Fitting a nanobody to a Streptomyces thioredoxin family protein

The chemical problem at this site is that oily side chains lie right beside acidic ones, across a surface of helix, strand and loop. A binder has to cover hydrophobic groups without stripping water from a carboxylate and leaving it unpartnered. The structures and binding effects we will discuss all come from computation, with no experiment behind them.

Our target is a thioredoxin family protein from Streptomyces: MKYASAVIEVNSVEQFSELLDTEPRLIVMFTATWCGPCRAIKPEFDRQSMEHGTVTFASVDIDRTPELARQFRIRQVPTFFAIVDGEQHDNFSGANWQRLDDMVHYLASH

We start from this nanobody: DVQLVESGGGLVQPGGSLRLSCAASESLFGLLPRAWYRQGPGEQRELVAVITALDKTTYADSVKGRFTISRDNAKNMVYLLMSNLRPEDTAVYYCNRPNKGPWGQGTQVTVSS

Here is the predicted structure of the unmutated complex.
């Protein structure tokens, strides 16, 4: 059964590296199952993934793939990164719907 | 703007060695795969070596056992150590992400007696 989401769940450094290498517009949500704010904003992240097909949406669970969390120096969840052609352009932490919307539209228009 | 600047080429006798270097400027260097390519006179550019984000390496059959790709993520550097060089290794050598352009100027390696 397919959920109404185009978010890619990242389960390894290799998978993430391939996304970085192949996807021109990437937004990454770092998350955790114990994170209430993550659960609160997740439906909006999912909805945006369906509305912005030119942007690739990915999620990384910091407990399932801790090496990625360490490399991005994640200190809190949720944390979002905007990546263009393999380069980080912006990031923010916290369940901030406006910042998420701004980041997605930045990626969609660039 | 990501730049990859190749260096370390030169003229060397058959059997000699060279170490090529590639400096990169991108912020996520350690999470991207890296490759060396070469293009000999009148030839198409060919893949020589790849190193993945997990440091897994692969080589073209023609250089296997003679060339070693490596990288230093702290310095954003990729290297190609070339040993036991042969005249057929003469080429301009380029570094890039696998299957990406545009290409830099490269560094010329000439193996000649």
């Amino acid at each position: 059964m397919k959920y109404a989401s185009a978010v890619i769940e990242v389960n390894s450094v290799e998978q993430f590296s391939e996304l970085l290498d192949t996807e021109p517009r990437l937004i990454v949500m770092f998350t955790a199952t114990w994170c209430g704010p993550c659960r609160a904003i997740k439906p909006e992240f999912d909805r945006q993934s369906m509305e912005h097909g030119t942007v690739t949406f990915a999620s990384v669970d910091i407990d399932r793939t801790p090496e990625l969390a360490r490399q991005f120096r994640i200190r809190q969840v949720p944390t979002f990164f905007a990546i263009v052609d393999g380069e980080q352009h912006d990031n923010f932490s916290g369940a901030n719907w406006q910042r998420l919307d701004d980041m997605v539209h930045y990626l969609a228009s660039h | 703007d990501v730049q990859l600047v190749e260096s370390g080429g030169g003229l060397v006798q058959p059997g000699g060695s060279l170490r090529l270097s590639c400096a990169a400027s991108e912020s996520l260097f350690g999470l991207l795969p890296r490759a060396w390519y070469r293009q000999g006179p009148g030839e198409q550019r060919e893949l020589v070596a790849v190193i993945t984000a997990l440091d897994k390496t692969t080589y073209a059959d023609s250089v296997k056992g003679r060339f070693t790709i490596s990288r230093d993520n702290a310095k954003n550097m990729v290297y190609l150590l070339m040993s036991n060089l042969r005249p057929e290794d003469t080429a301009v050598y380029y570094c890039n992400r696998p299957n990406k352009g545009p290409w830099g100027q490269g560094t010329q390696v000439t193996v000649s007696s």

Numbering is sequential along each chain, without an antibody scheme. Mutations are always in the binder, and each mutant is built on the baseline, the best design so far.

First, S27K with R97L on the target: probable impairment. In CDR3, R97 forms a salt bridge with the target's D21 and hydrogen-bonds to the backbone of D21 and D85. Leucine can do neither, which may matter more than changing the lightly engaged S27. The mutant has no reliable pose.

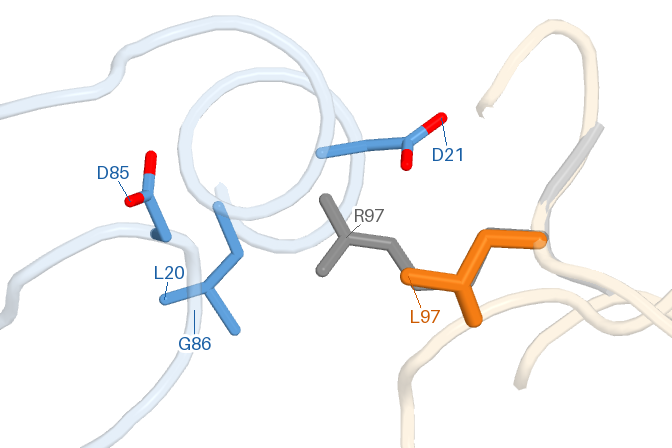
R97L near target D21 and D85, overlaid on the baseline pose, with the old side chain gray, the new orange and target residues blue. In every panel, a dashed line is a polar contact in that particular model; a bond that most other predictions lack is treated as absent in the text.

What L32N, P98Y and K100R do, basically, is reduce predicted binding. L32, in CDR1, rests against target L20 and D21, so asparagine may sacrifice useful hydrophobic cover. With no dependable pose, we cannot separate that from the CDR3 changes.

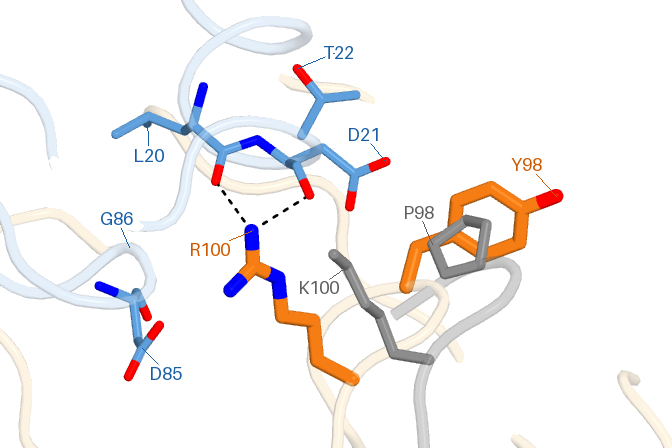
K100R and P98Y near target D21 and D85.

The predicted effect of P33S with P98Y, judged against the baseline, is about neutral. Serine hydrogen-bonds to target D21, where proline only packed, and the binder's K56 pairs with target E14. But R97 and L32 lose their hold on D21, so gains and losses may cancel. We keep the baseline.

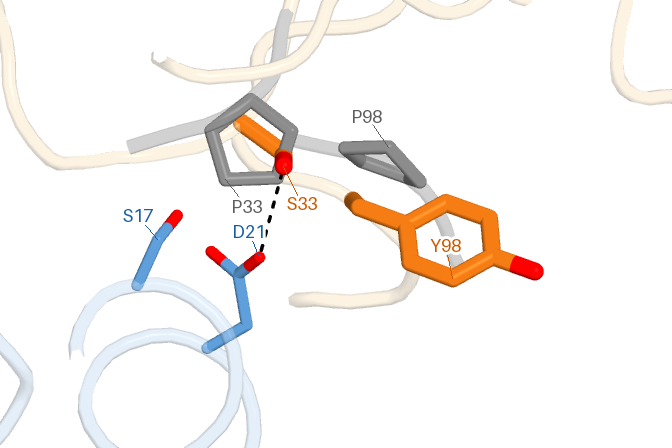
P33S and P98Y with target S17 and D21.

The complex bearing G30A, P33T and K56R is likely tighter than the baseline's. T33 offers target D21 a hydroxyl and a backbone NH, which proline lacks. R56, in CDR2, forms a salt bridge with target E14, and A30 grazes target Q71. R97 trades D21 for the backbone of target L20. Serine made similar bonds without a net gain, so those bonds alone may not explain this. All three mutations carry forward.

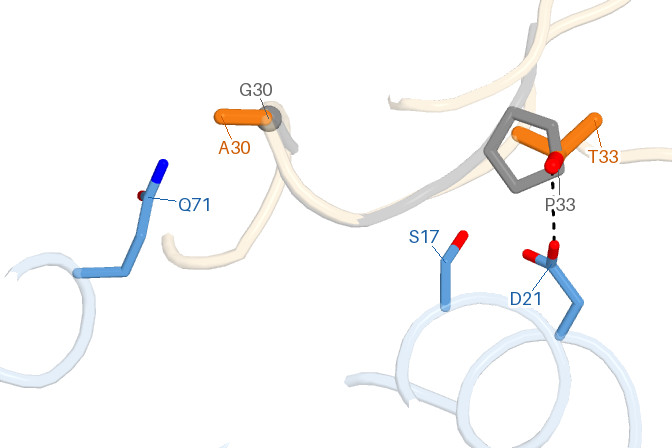
P33T and G30A with target S17, D21 and Q71.

R34K with P98V on the target: probable large improvement. V98 now leans on target D21, where proline had no steady contact, and the binder's S27 gains a hydrogen bond to the backbone of target Q88. Position 34 makes no steady contact either way. These modest changes hardly explain so large a gain. This becomes our baseline.

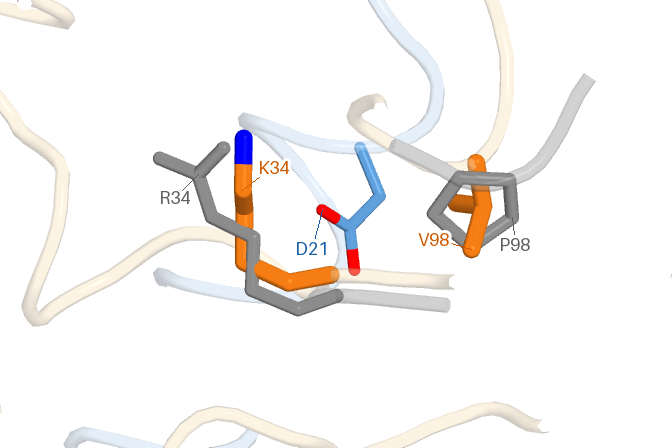
P98V and R34K with target D21.

What L31N and L32F do is sharply reduce predicted binding. L31 nestles among the target's F16, L20, L68, Q71 and F72, a largely oily patch that should suit asparagine poorly. Phenylalanine also adds bulk beside target L20. No convincing pose emerges.

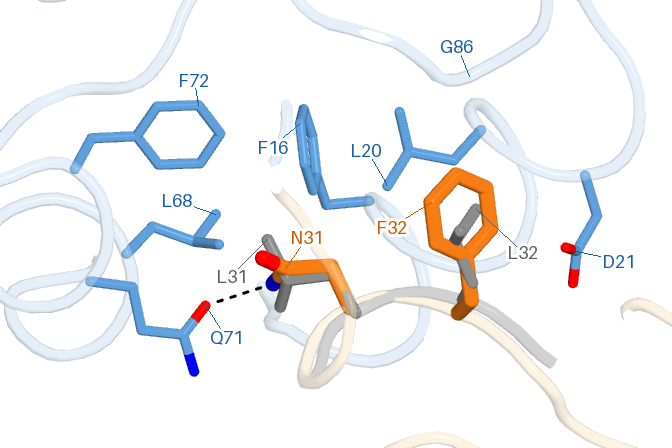
L31N and L32F among target F16, L20, L68 and F72.

The computed effect of L28P, L54S and K100R is a large reduction in binding, with the pose left uncertain. L28 covers target L20, F72 and I83, and L54 lies against target E14. Both replacements offer less hydrophobic surface, and proline may also distort CDR1.

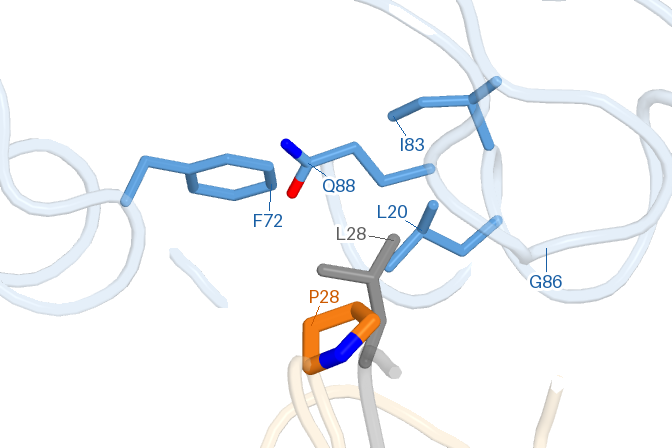
L28P near target L20, F72 and I83.

With S27N and G101T, the complex is likely tighter. N27 keeps serine's hydrogen bonds to target E87 and the Q88 backbone, and now packs against both residues, plausibly because the larger amide fills the space better. T101 has no steady target contact, though an indirect contribution is possible, and V98 lets go of target D21. We carry both mutations forward.

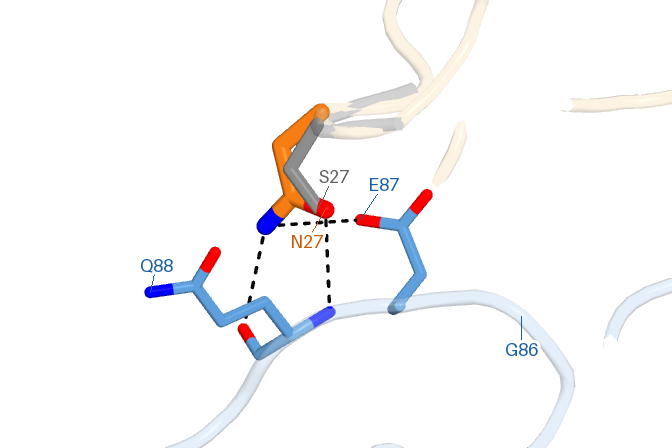
S27N beside target E87 and Q88.

N27Q with T33Y on the target: probable severe impairment. Glutamine, one carbon longer, keeps the bond to the backbone of target Q88 but loses E87. Tyrosine packs on target S17 and D21 without threonine's hydrogen bonds. Both positions seem sensitive to reach.

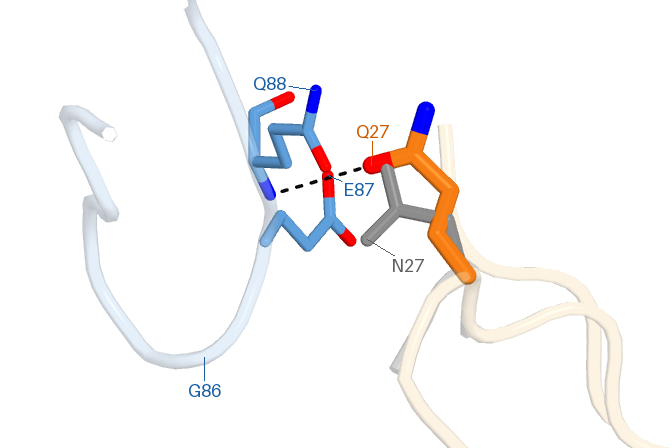
N27Q beside target E87 and Q88.

What T33P and R56K do, by restoring the starting residues, is greatly reduce predicted binding. Proline forfeits the hydrogen bonds to target D21, and lysine only brushes target E14. R97 recovers its salt bridge to D21, apparently without making up the loss.

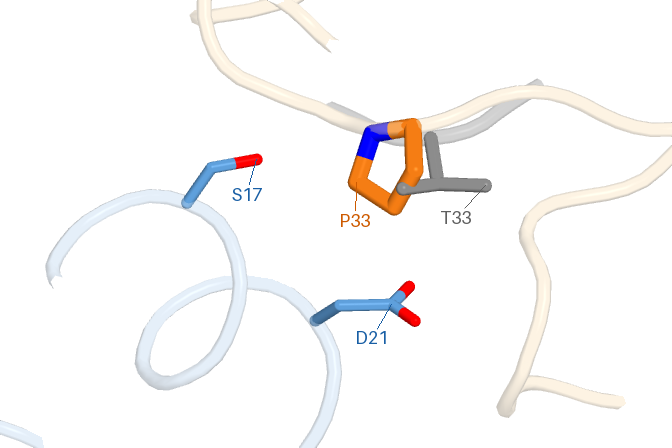
T33P with target S17 and D21.

The effect of N27W with L32G on modelled binding is a steep drop, and no trustworthy pose remains. Tryptophan probably cannot reproduce the compact amide's bonds along the target strand, while glycine has no side chain to cover target L20.

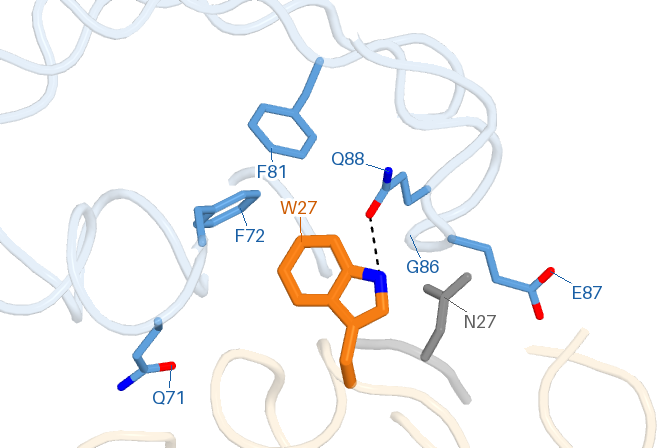
N27W near target F72, E87 and Q88.

The complex bearing L31W and R97H is likely much looser. Tryptophan is hydrophobic but may be too big for leucine's niche, and histidine probably falls short of the target backbone at L20 and D85. Without a settled pose, either could be responsible.

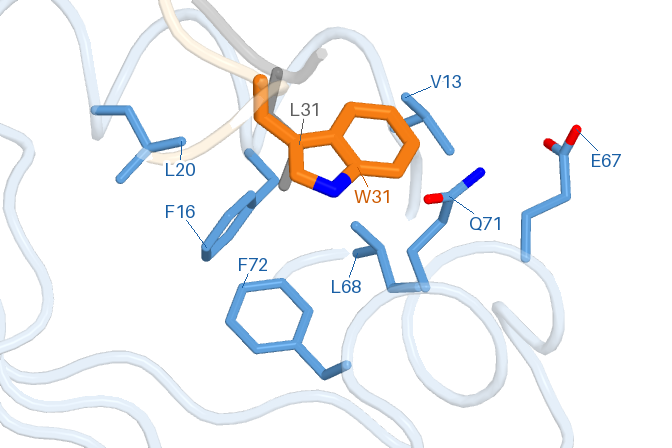
L31W among target F16, L20, L68 and F72.

L32R with T33S on the target: probable large impairment. R32 still packs on target L20, and adds a salt bridge to D21 and a hydrogen bond to the G86 backbone. But S33 scarcely reaches target D21, R97 loses the L20 backbone, and the binder's E26 comes close to the like-charged target E87. The new salt bridge seems to cost more than it buys.

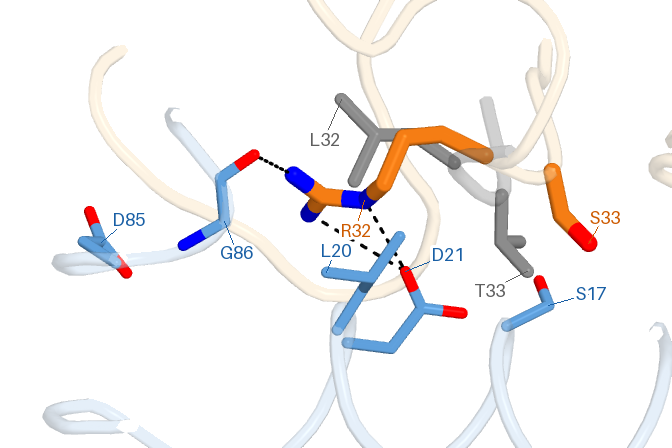
L32R and T33S with target L20, D21 and G86.

What L28Y and K100R do is reduce predicted binding. Tyrosine keeps leucine's partners, adds target E87 and hydrogen-bonds to Q88. R100 bonds to the backbone of target D21 and pairs with D85. The contacts grow richer, so they do not explain the decline.

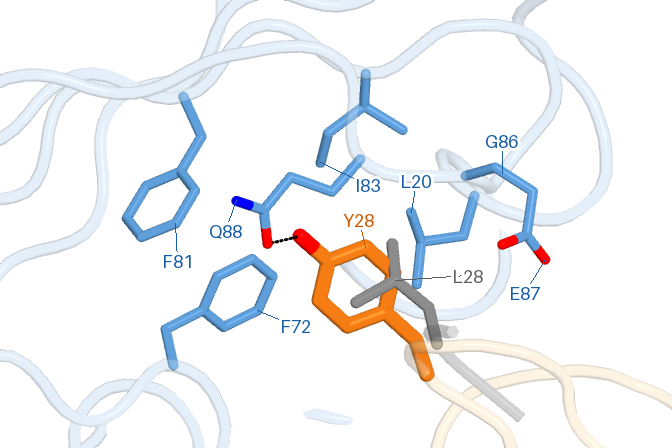
L28Y among target L20, F72, I83 and Q88.

The expected effect of L31F, L32V and R97I is a large reduction in binding, with no reliable pose. Both leucine replacements stay hydrophobic, so their shape may matter, but isoleucine also removes R97's ability to hydrogen-bond to the target backbone.

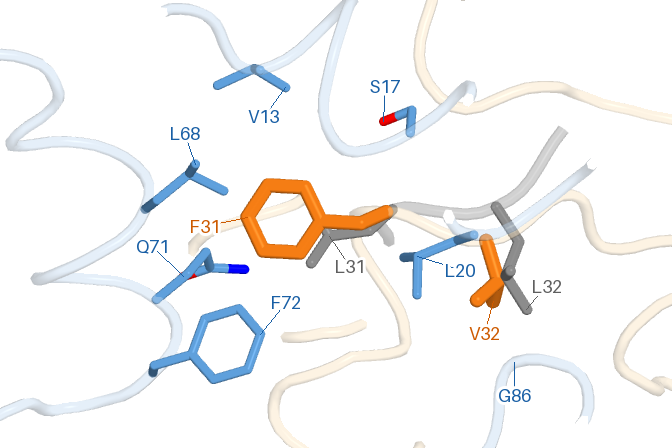
L31F and L32V near target L20, L68 and F72.

With L31D, L54G and K100E, the complex is likely far looser, and its arrangement is unclear. Aspartate would put charge into the oily patch, glycine gives up packing on target V13 and E14, and glutamate may be repelled by target D21.

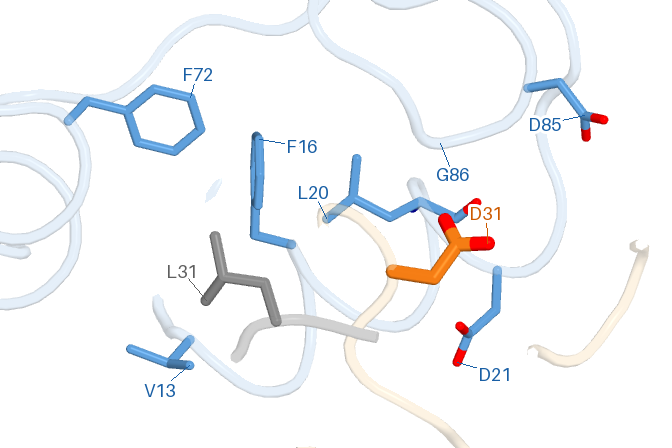
L31D near target F16, L20 and F72, overlaid on the baseline pose.

T33K, A53T and K100T on the target: probable severe impairment, again without a credible pose. Lysine complements the charge of target D21, yet may be too long to replace threonine's close hydrogen bond. A53 and K100 have only glancing contacts, though their replacements could contribute.

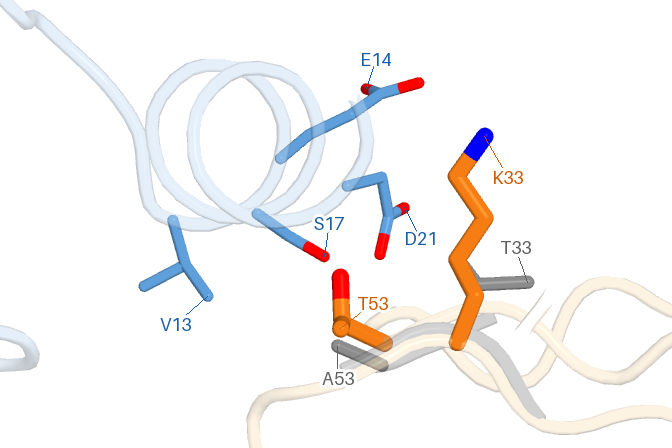
T33K and A53T near target S17 and D21, overlaid on the baseline pose.

The best design overall therefore carries S27N, G30A, P33T, R34K, K56R, P98V and G101T. It has a confidently modelled interface and is predicted to bind far better than the start: DVQLVESGGGLVQPGGSLRLSCAASENLFALLTKAWYRQGPGEQRELVAVITALDRTTYADSVKGRFTISRDNAKNMVYLLMSNLRPEDTAVYYCNRVNKTPWGQGTQVTVSS

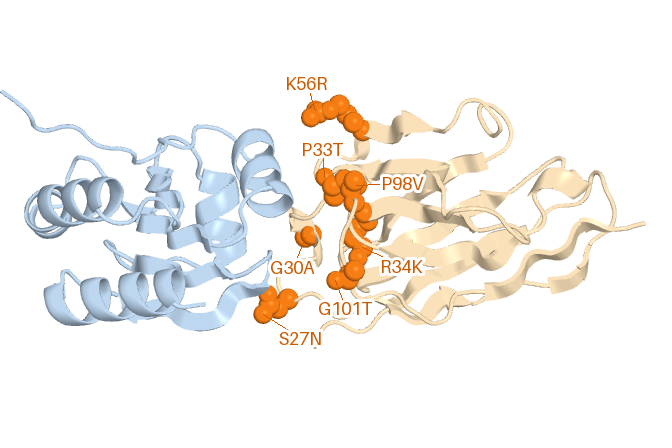
The final complex, with the target pale blue, the binder pale orange and side chains changed from the start as orange spheres.

So what does this target want? Our mutations always come in groups, so the lessons for single positions are inferences. The predictions favor an interface carried mainly by CDR1, with leucines at 28, 31 and 32 covering the target's F16, L20, L68, F72 and I83. Around that core, they favor short polar side chains: asparagine at 27 for target E87 and Q88, and threonine at 33 for target D21. Farther out, they favor arginine at 56 for target E14, leucine at 54 against V13 and E14, and arginine at 97 for the backbone of L20 and D85. The K34 and V98 pair is worth keeping, although its predicted benefit remains unexplained.

The predictions argue against polar, charged, aromatic or smaller replacements for the core leucines, long side chains at 27 and 33, and giving up R97. They also caution against adding positive charge simply because an acid is nearby, since a well-fitted neutral group appears to serve this surface better than a salt bridge that unsettles its neighbors.